Researcher: An asparagine on a target loop sits against the light chain of this antibody Fv. What are we starting from?

Modeller: The target is an archaeal HTH arsR-type domain-containing protein. All structures and outcomes here come from computation, not measurement.

Researcher: The target sequence is: MLKAKVFKALSDPVRLKILTHLRNGEKCVCEIVPYIGIPQPLVSRHLAILKRCGLVKNRKMGNRRLYFVTDPAIFKIIDAVNDDLLSALLKHAVEQIV

The starting Fv is: VH: DVQLQESGPGLVKPSQSLSLTCSVTGYTSTIGTVWNWIRQFPGNKLEWMGYIAGGRYPSYNPSLKNRVSITRDTSKNQFFLKLNSVTAEDTARYYCTRNLSSSTYWGQGTLVTVSA VL: DIVMTQSQKFMSTSVGDRVSITCKASQNVDLELAWYQQKPGQSPKLLIYSATNRYTGVPDRFTGSGSGTDFTLTINNMKSEDLADYFCQQMYKSHRTFGAGTKLELK

Predicted structure:
């Protein structure tokens, strides 16, 4: 698994929102879809991308599919892009503009 | 039907370590379950201490300055809190909690007093 | 750290009133906000998850609203059993934080 593949999977606001929601434990698609607020086929596509790279898995519980984060260490990477870093990067970007 | 029970010494001397056990019944932990330790100080302020997810990686409150560790024994359906170098400021009611799906379930809590 | 501010520490109210308890986050937390009720001598209990959804068994007089940084728990037709402490919690970051609580009291 290339690092670039993981970062590509993270480089989407919907997928980051899904992962943040799953940080608090497994959730069914029935809960994820209304939380994200976009049509179910689009949420399912994002979940498939996250699953394909190994960031999430699902399991069956009765008639429901429950999604969960496979390794919560991914949040150390996501959380490292914090407000201090974002502010510093913006400042550097602005300083390059006359 | 799920039960969370905190246990451990109710009195700990300053500079020693505080050790608590959370025993879980009525539920078999899955990789998708998040287990937290939360404490409530005199005056009712709540502080999240850390969690362990799927028994793989704990995550801790940075303000506890690496004094905290959370571990799990999957064979006994238990998880543990250790807090090192305690002071009177660590006197609180300690709770274990479960995050699963949309629920947060709280144990009854156990009072720990830090006093000479 | 994300600071959760409940600006009202105490609120005086009467049975039958509409009560609104506010919670403000120091930065965006999307909808990753929970409300808890705690009665004397009891553990906190979940009322609202994901900012707006009532947990199972919670009476429909409890409603959650808001997103981002400004959140409100509303109790319509307040009852005596609703006298309790109320806490918000953000779960947007791994480092979860709570509001200081709002105590609901009778006038």
């Amino acid at each position: 698994m290339l690092k670039a593949k993981v970062f590509k999977a993270l480089s989407d606001p919907v997928r980051l929102k899904i992962l943040t929601h799953l940080r608090n434990g497994e959730k069914c698609v029935c809960e994820i879809v209304p939380y994200i607020g976009i049509p179910q086929p689009l949420v399912s596509r994002h979940l498939a991308i996250l699953k394909r790279c190994g960031l999430v898995k699902n399991r069956k519980m009765g008639n429901r599919r429950l999604y969960f984060v496979t390794d919560p260490a991914i949040f150390k990477i996501i959380d490292a892009v914090n407000d201090d870093l974002l502010s510093a990067l913006l400042k550097h970007a602005v300083e390059q503009i006359v | 039907d799920v039960q969370l029970q905190e246990s451990g010494p109710g009195l700990v001397k300053p500079s020693q370590s505080l050790s608590l056990t959370c025993s879980v019944t009525g539920y078999t932990s899955t990789i998708g379950t998040v287990w937290n330790w939360i404490r409530q100080f005199p005056g009712n302020k709540l502080e999240w201490m850390g969690y362990i997810a799927g028994g793989r990686y704990p995550s801790y409150n940075p303000s506890l300055k690496n004094r905290v560790s959370i571990t799990r024994d999957t064979s006994k359906n238990q998880f543990f809190l250790k807090l090192n170098s305690v002071t009177a400021e660590d006197t609180a009611r300690y709770y274990c909690t479960r995050n699963l799906s949309s629920s947060t379930y709280w144990g009854q809590g156990t009072l720990v007093t830090v006093s000479a | 750290d994300i600071v959760m501010t409940q600006s009202q520490k105490f609120m005086s109210t009467s049975v039958g009133d509409r009560v609104s308890i506010t919670c403000k986050a120091s930065q965006n937390v999307d909808l990753e906000l929970a409300w808890y009720q705690q009665k004397p001598g009891q553990s906190p209990k979940l009322l609202i998850y994901s900012a707006t959804n009532r947990y199972t068994g919670v009476p429909d007089r409890f409603t959650g609203s808001g997103s981002g940084t400004d959140f409100t728990l509303t109790i319509n037709n307040m009852k005596s059993e609703d006298l309790a402490d109320y806490f918000c919690q953000q779960m947007y970051k791994s480092h979860r934080t709570f509001g200081a609580g709002t105590k609901l009291e009778l006038k």

Numbering runs sequentially along each chain. Let's label antibody residues heavy-chain or light-chain, so any other residue is the target's, like that asparagine, Asn24. What does heavy-chain Ile31→Ala + Ala53→Tyr do?

Modeller: Predicted affinity increases, and this variant becomes the incumbent, the design that further mutations build on. The smaller residue at heavy-chain 31 still touches Phe68. Heavy-chain Tyr53 keeps alanine's contact with Pro72, reaches Arg23 and Val69, and hydrogen-bonds to the Leu22 and Val69 backbones. That reach plausibly helps, though neither mutation is tested alone.

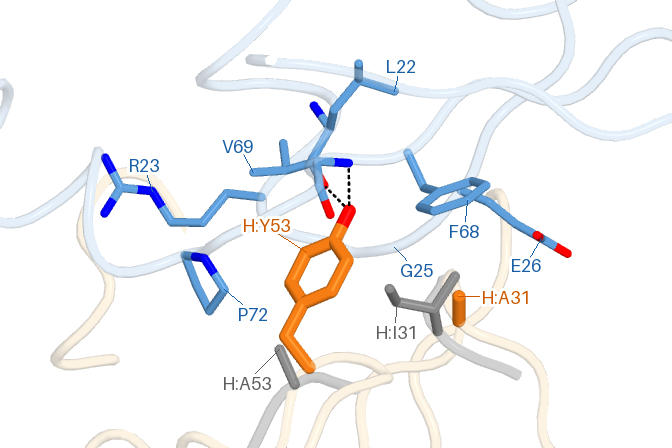
Heavy-chain Ile31→Ala + Ala53→Tyr near Phe68, Val69 and Pro72, with old side chains gray, new ones orange and target residues blue. Only one of the repeated predictions is pictured each time, with dashes for its possible hydrogen bonds; the text counts only contacts that most of the models share.

Researcher: And heavy-chain Ser101→Thr + light-chain Leu31→Ile?

Modeller: Predicted affinity decreases. The threonine keeps serine's backbone bond with Glu26 and adds one to Lys27, while isoleucine, like leucine, rests against Tyr35. Light-chain Gln27 loses Asp83, but the contacts offer no clear explanation.

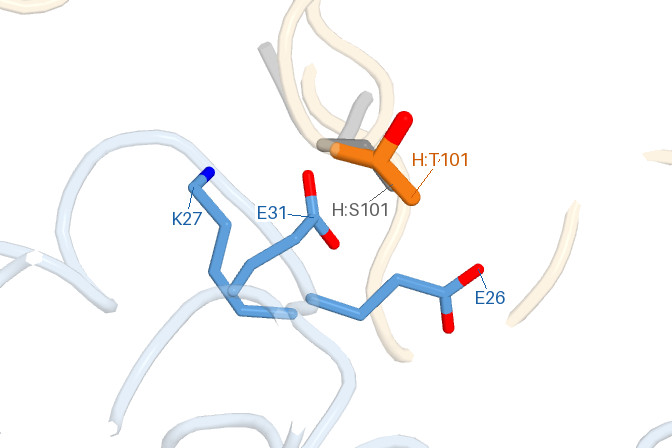
Heavy-chain Ser101→Thr near Glu26, Lys27 and Glu31.

Researcher: What about heavy-chain Gly32→Lys + Ser102→Trp?

Modeller: The pair is predicted to be damaging. Lysine adds packing against Glu26 and Phe68, and tryptophan reaches His21 while still bonding to Glu31. However, heavy-chain Thr30, Ala31 and Ser101 lose contacts, suggesting that the bulk displaces its neighbours.

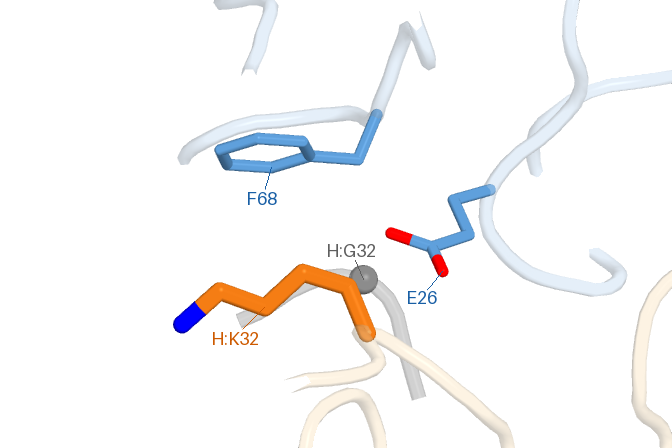
Heavy-chain Gly32→Lys beside Glu26 and Phe68.

Researcher: Light-chain Arg96→Tyr?

Modeller: It is predicted to be advantageous and joins the incumbent. Arginine's hydrogen bonds to Asn24 and the Arg23 backbone give way to a tyrosine that only grazes Asn24. Heavy-chain Asn99 now bonds to the Asn24 backbone, so the benefit may be indirect, although heavy-chain Tyr53 and Leu100 shed contacts.

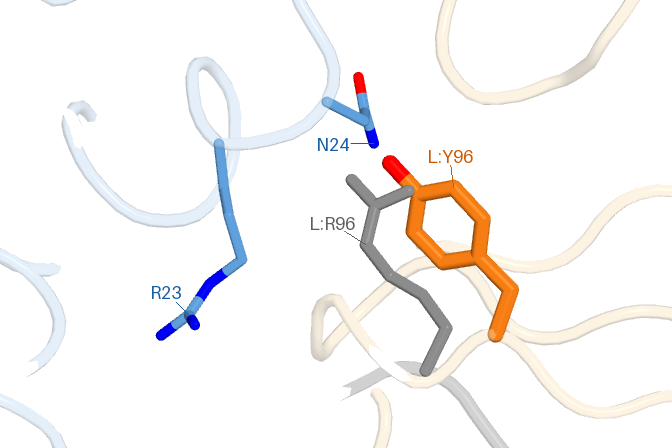
Light-chain Arg96→Tyr beside Arg23 and Asn24.

Researcher: How does heavy-chain Tyr57→Phe fare?

Modeller: It is predicted to be tolerated, with no clear gain, so the incumbent stays. Either ring lies against Asp71 and Pro72, which suggests the hydroxyl is dispensable.

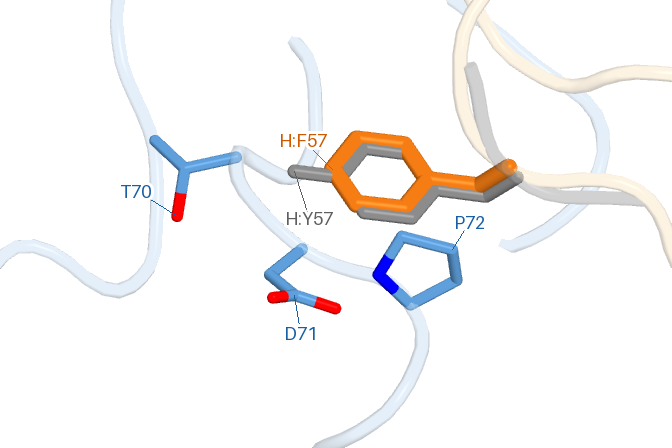
Heavy-chain Tyr57→Phe near Asp71 and Pro72.

Researcher: Heavy-chain Leu100→Gly + light-chain Ser94→Glu?

Modeller: Predicted affinity increases, and both are carried forward. Where serine only brushes Arg23, the longer, negatively charged glutamate forms a salt bridge. Glycine removes a side chain with no stable target contact, and heavy-chain Arg98 gains a salt bridge with Glu26, perhaps because the loop has more room. Either mutation could be responsible.

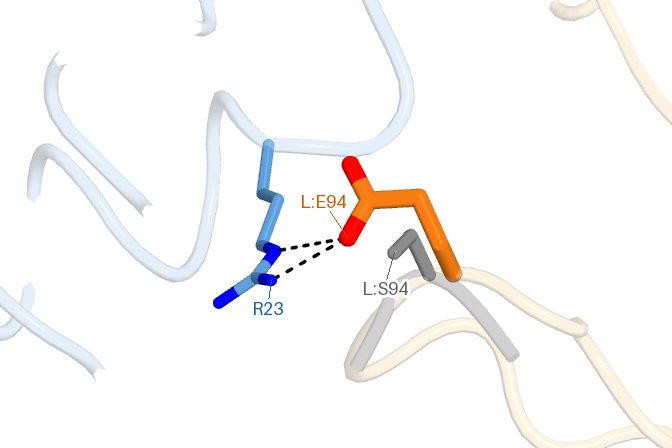
Light-chain Ser94→Glu beside Arg23.

Researcher: What happens with heavy-chain Gly32→Arg + Val34→Leu?

Modeller: Predicted affinity decreases sharply. The arginine touches Phe68 but loses glycine's backbone bond with Glu26 and puts positive charge near Arg59, where repulsion is likely. The Glu26 salt bridge also disappears. Leucine simply preserves valine's contact with Asn24.

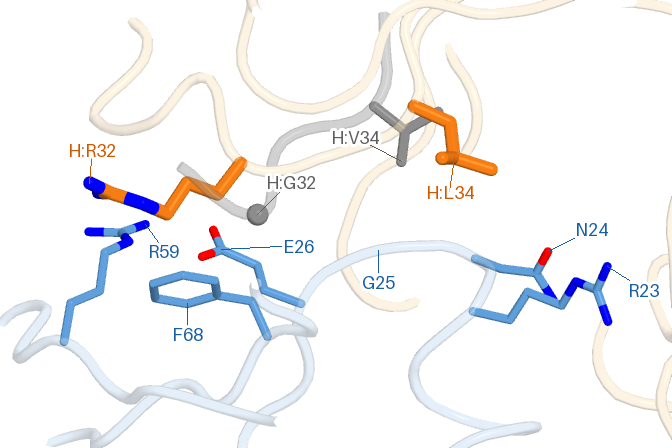
Heavy-chain Gly32→Arg + Val34→Leu near Asn24, Glu26 and Arg59.

Researcher: And heavy-chain Tyr57→Pro + heavy-chain Ser102→Ile + light-chain Leu31→Phe?

Modeller: This is predicted to be severely damaging. Proline gives up the ring's hold on Asp71 and Pro72. Isoleucine, lacking a hydroxyl, trades serine's hydrogen bonds to Glu31 for contact with Met61, while phenylalanine stays on Tyr35. Both losses plausibly matter.

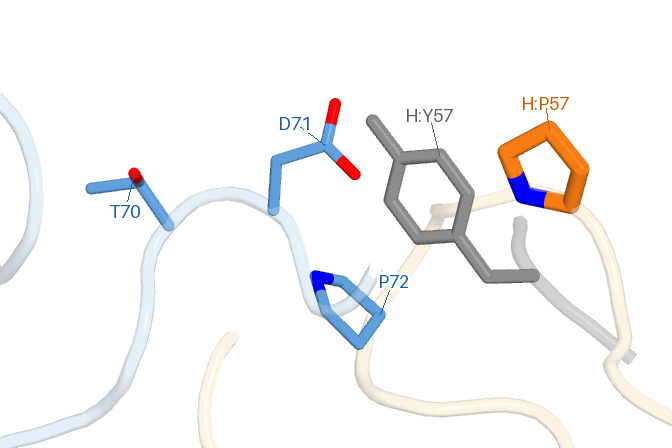
Heavy-chain Tyr57→Pro near Thr70, Asp71 and Pro72.

Researcher: Heavy-chain Ser101→Lys + light-chain Met91→Thr?

Modeller: There is a large decrease in predicted affinity. In the incumbent, the serine touches Lys27 and bonds to Glu31 and the Cys28 backbone. Lysine instead extends to Met61 and Leu66, close to the like-charged Arg64. Threonine still engages Asn24, making lysine the likelier cause.

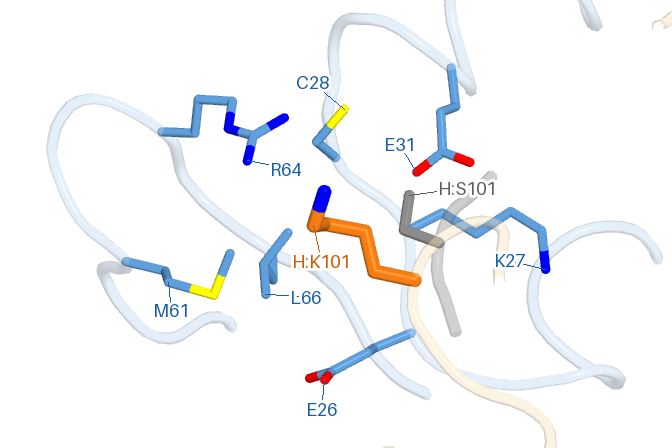
Heavy-chain Ser101→Lys near Cys28, Glu31 and Arg64.

Researcher: What does heavy-chain Pro58→Val do?

Modeller: Predicted affinity is essentially unchanged, and the incumbent stands. Neither residue holds a contact with the target, though heavy-chain Tyr53 switches its hydrogen bond from the Val69 backbone to that of Leu22.

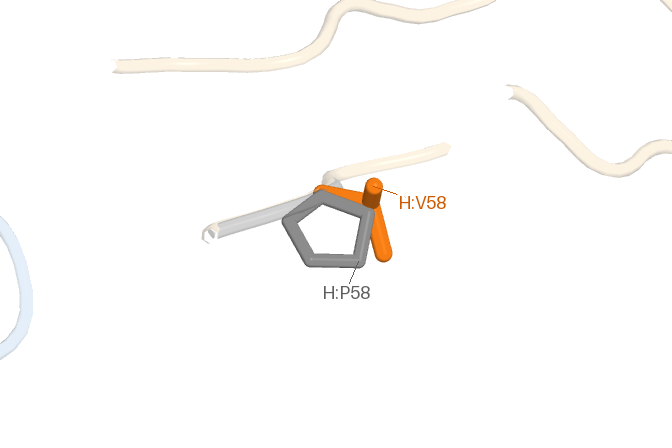
Heavy-chain Pro58→Val, with no target residue near enough to draw.

Researcher: And heavy-chain Ser59→Tyr?

Modeller: It is predicted to be damaging. Unlike serine, tyrosine reaches Pro72 and bonds to its backbone, while contacts shift elsewhere. These changes don't explain the result: extra contacts need not make a better design.

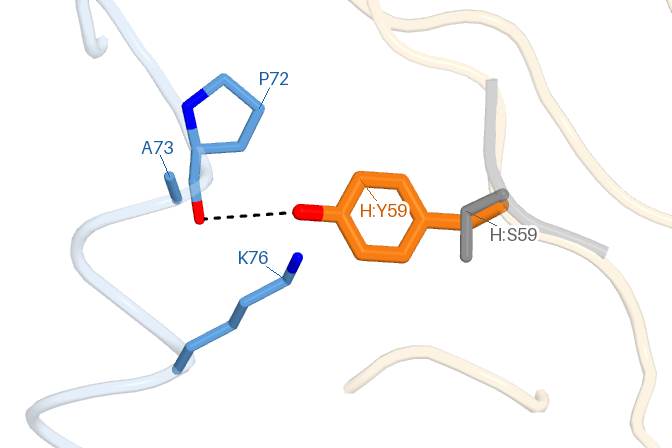
Heavy-chain Ser59→Tyr near Pro72, Ala73 and Lys76.

Researcher: Heavy-chain Ala31→Trp + Tyr57→Ala?

Modeller: Predicted affinity decreases steeply. Tryptophan meets Phe68, as the alanine it replaces already does, while removing the tyrosine ring abandons Asp71 and Pro72. The Glu26 salt bridge goes too. The missing ring is again a plausible cause, though not an isolated one.

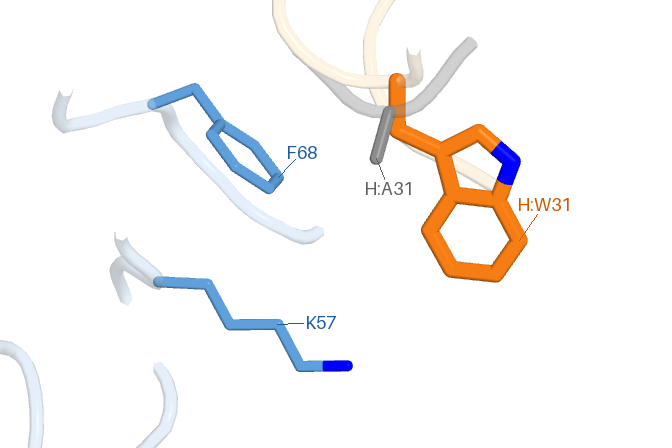
Heavy-chain Ala31→Trp beside Lys57 and Phe68.

Researcher: How about heavy-chain Ala31→Arg + Gly100→Arg?

Modeller: That variant is predicted to be damaging. Heavy-chain Arg100 forms a salt bridge with Glu26, which glycine hardly reaches, but heavy-chain Arg98 loses its own. Phe68 contact survives, yet the new arginines approach the target's Lys57 and Arg59, so they probably add repulsion while merely exchanging bridges.

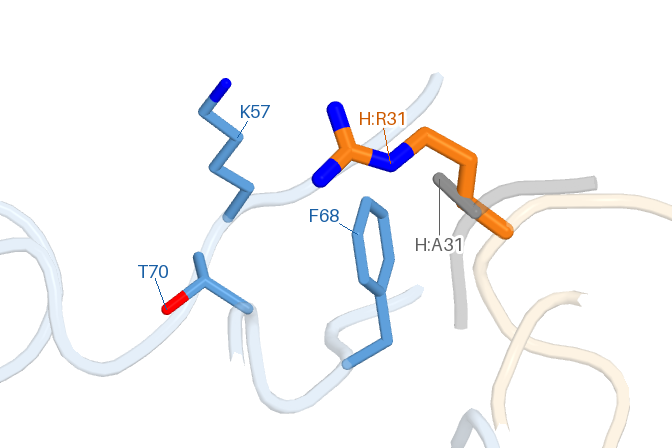
Heavy-chain Ala31→Arg near Lys57, Phe68 and Thr70.

Researcher: Heavy-chain Ser101→Arg + light-chain Glu32→Tyr?

Modeller: Predicted affinity decreases greatly. Arginine makes a salt bridge with Glu31, but serine's bond to Cys28 goes, and heavy-chain Ser102 loses its bonds to Glu31. Tyrosine keeps glutamate's bonds to His21 and Tyr35 but not to Asn24. The new charge pair apparently cannot make up for the disrupted network.

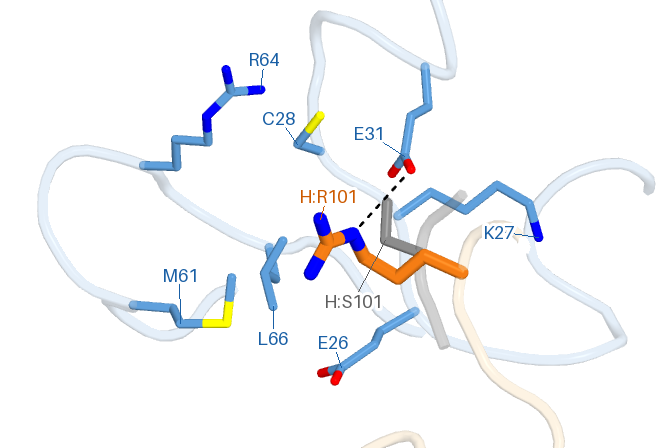
Heavy-chain Ser101→Arg near Cys28, Glu31 and Leu66.

Researcher: What of light-chain Leu31→Ile + Tyr92→Phe?

Modeller: Together they are predicted to be damaging. They keep their respective contacts with Tyr35 and Thr20, but light-chain Glu32 loses Tyr35 to light-chain Asp30. Even conservative mutations may unsettle a neighbour.

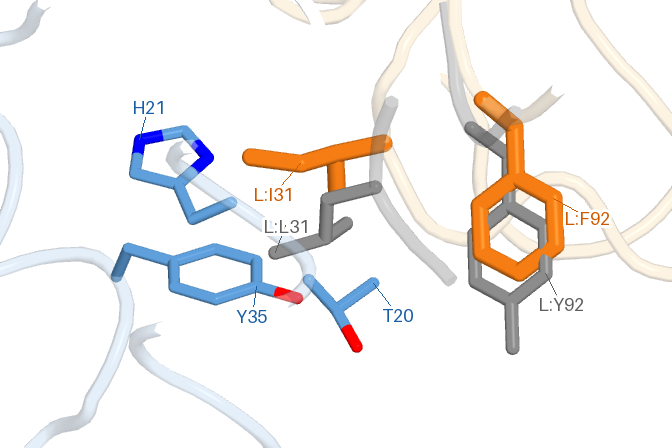
Light-chain Leu31→Ile + Tyr92→Phe near Thr20, His21 and Tyr35.

Researcher: And heavy-chain Ser101→Gly + light-chain Glu94→Ser?

Modeller: Predicted affinity decreases sharply. Glycine makes a backbone bond with Glu26 but forfeits serine's contacts with Lys27, Cys28 and Glu31. The light-chain reversion removes the Arg23 salt bridge, and the Glu26 bridge also vanishes. Losses on both chains probably contribute.

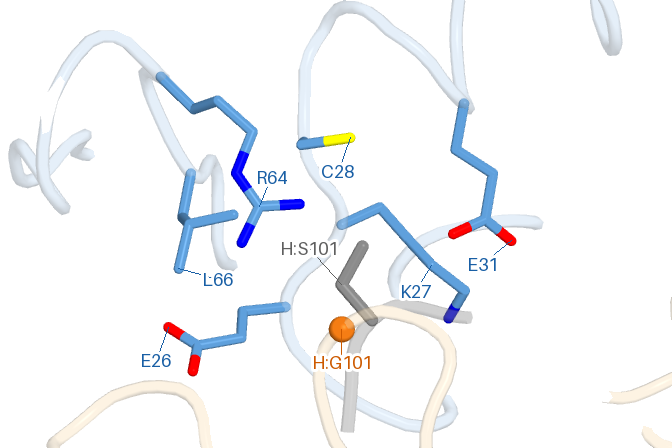
Heavy-chain Ser101→Gly near Glu26, Cys28 and Glu31.

Researcher: Heavy-chain Tyr57→Phe + Pro58→Val + Ser59→Tyr?

Modeller: The combination is predicted to be advantageous and becomes the incumbent. Phenylalanine keeps the packing against Asp71 and Pro72 without tyrosine's bond to Asp71, and the other positions make no lasting target contact before or after. Singly, the first two mutations are neutral and the third harmful in the predictions. Together they may reshape the loop, but the contacts don't account for the gain.

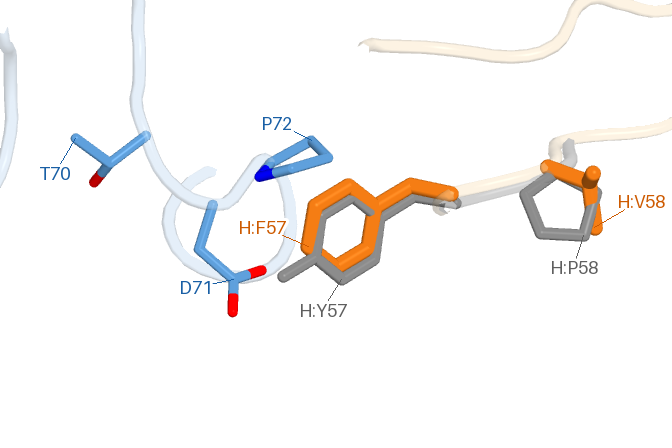
Heavy-chain Tyr57→Phe + Pro58→Val near Asp71 and Pro72.

Researcher: And heavy-chain Gly32→Arg + Asn99→Pro + Ser101→Val?

Modeller: It is predicted to be severely damaging. The original residues bond to the backbones of Glu26, Asn24 and Cys28, respectively. The variant cannot be placed reliably on the target, so its contacts are unknown.

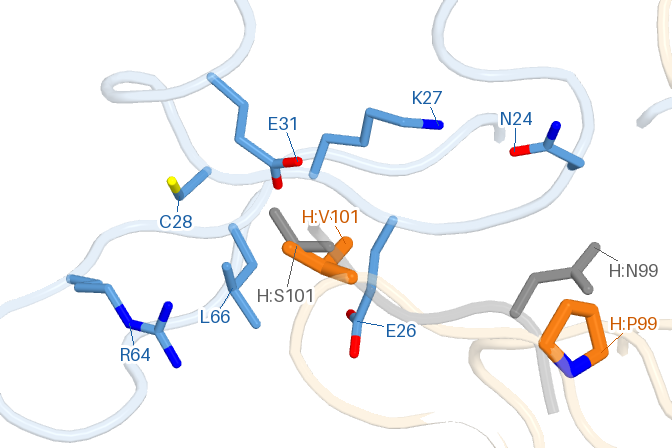
Heavy-chain Asn99→Pro + Ser101→Val near Asn24, Cys28 and Glu31.

Researcher: Which design is best overall?

Modeller: The incumbent, with heavy-chain Ala31, Tyr53, Phe57, Val58, Tyr59 and Gly100, and light-chain Glu94 and Tyr96. Its predicted affinity is far above the starting design's, and its interface is modelled confidently.

Its sequence is: VH: DVQLQESGPGLVKPSQSLSLTCSVTGYTSTAGTVWNWIRQFPGNKLEWMGYIYGGRFVYYNPSLKNRVSITRDTSKNQFFLKLNSVTAEDTARYYCTRNGSSSTYWGQGTLVTVSA VL: DIVMTQSQKFMSTSVGDRVSITCKASQNVDLELAWYQQKPGQSPKLLIYSATNRYTGVPDRFTGSGSGTDFTLTINNMKSEDLADYFCQQMYKEHYTFGAGTKLELK

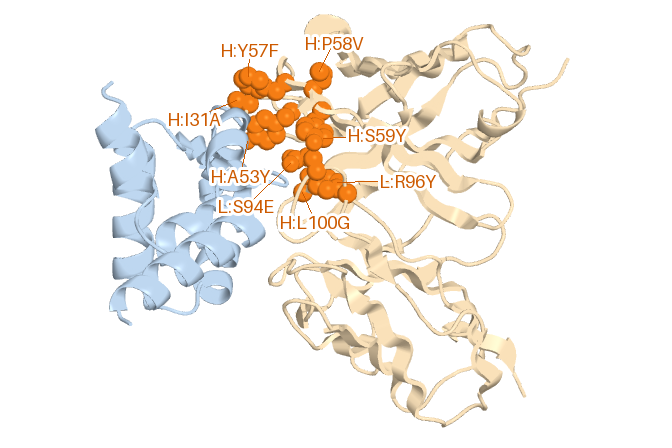
The final complex, with the target pale blue, the binder pale orange and side chains that differ from the start as orange spheres.

Researcher: So what does this target want from a binder?

Modeller: The predictions favor polar partners along the stretch from Arg23 to Glu31. Light-chain Glu94 and heavy-chain Arg98 supply opposite charges for Arg23 and Glu26. Heavy-chain Gly32 and Asn99 bond to the target's backbone, and small hydroxyl side chains at heavy-chain 101 and 102 suit Glu31. Light-chain Glu32 links His21, Asn24 and Tyr35. Around Pro72, aromatic rings at heavy-chain 53 and 57 are favored, while alanine at heavy-chain 31 suffices for Phe68.

They disfavor added positive charge near the target's Lys57, Arg59 and Arg64, bulk at heavy-chain 32 or 102, replacing heavy-chain Ser101, and losing the ring at heavy-chain 57. Most of these preferences are inferred from combined mutations, whose effects need not add up.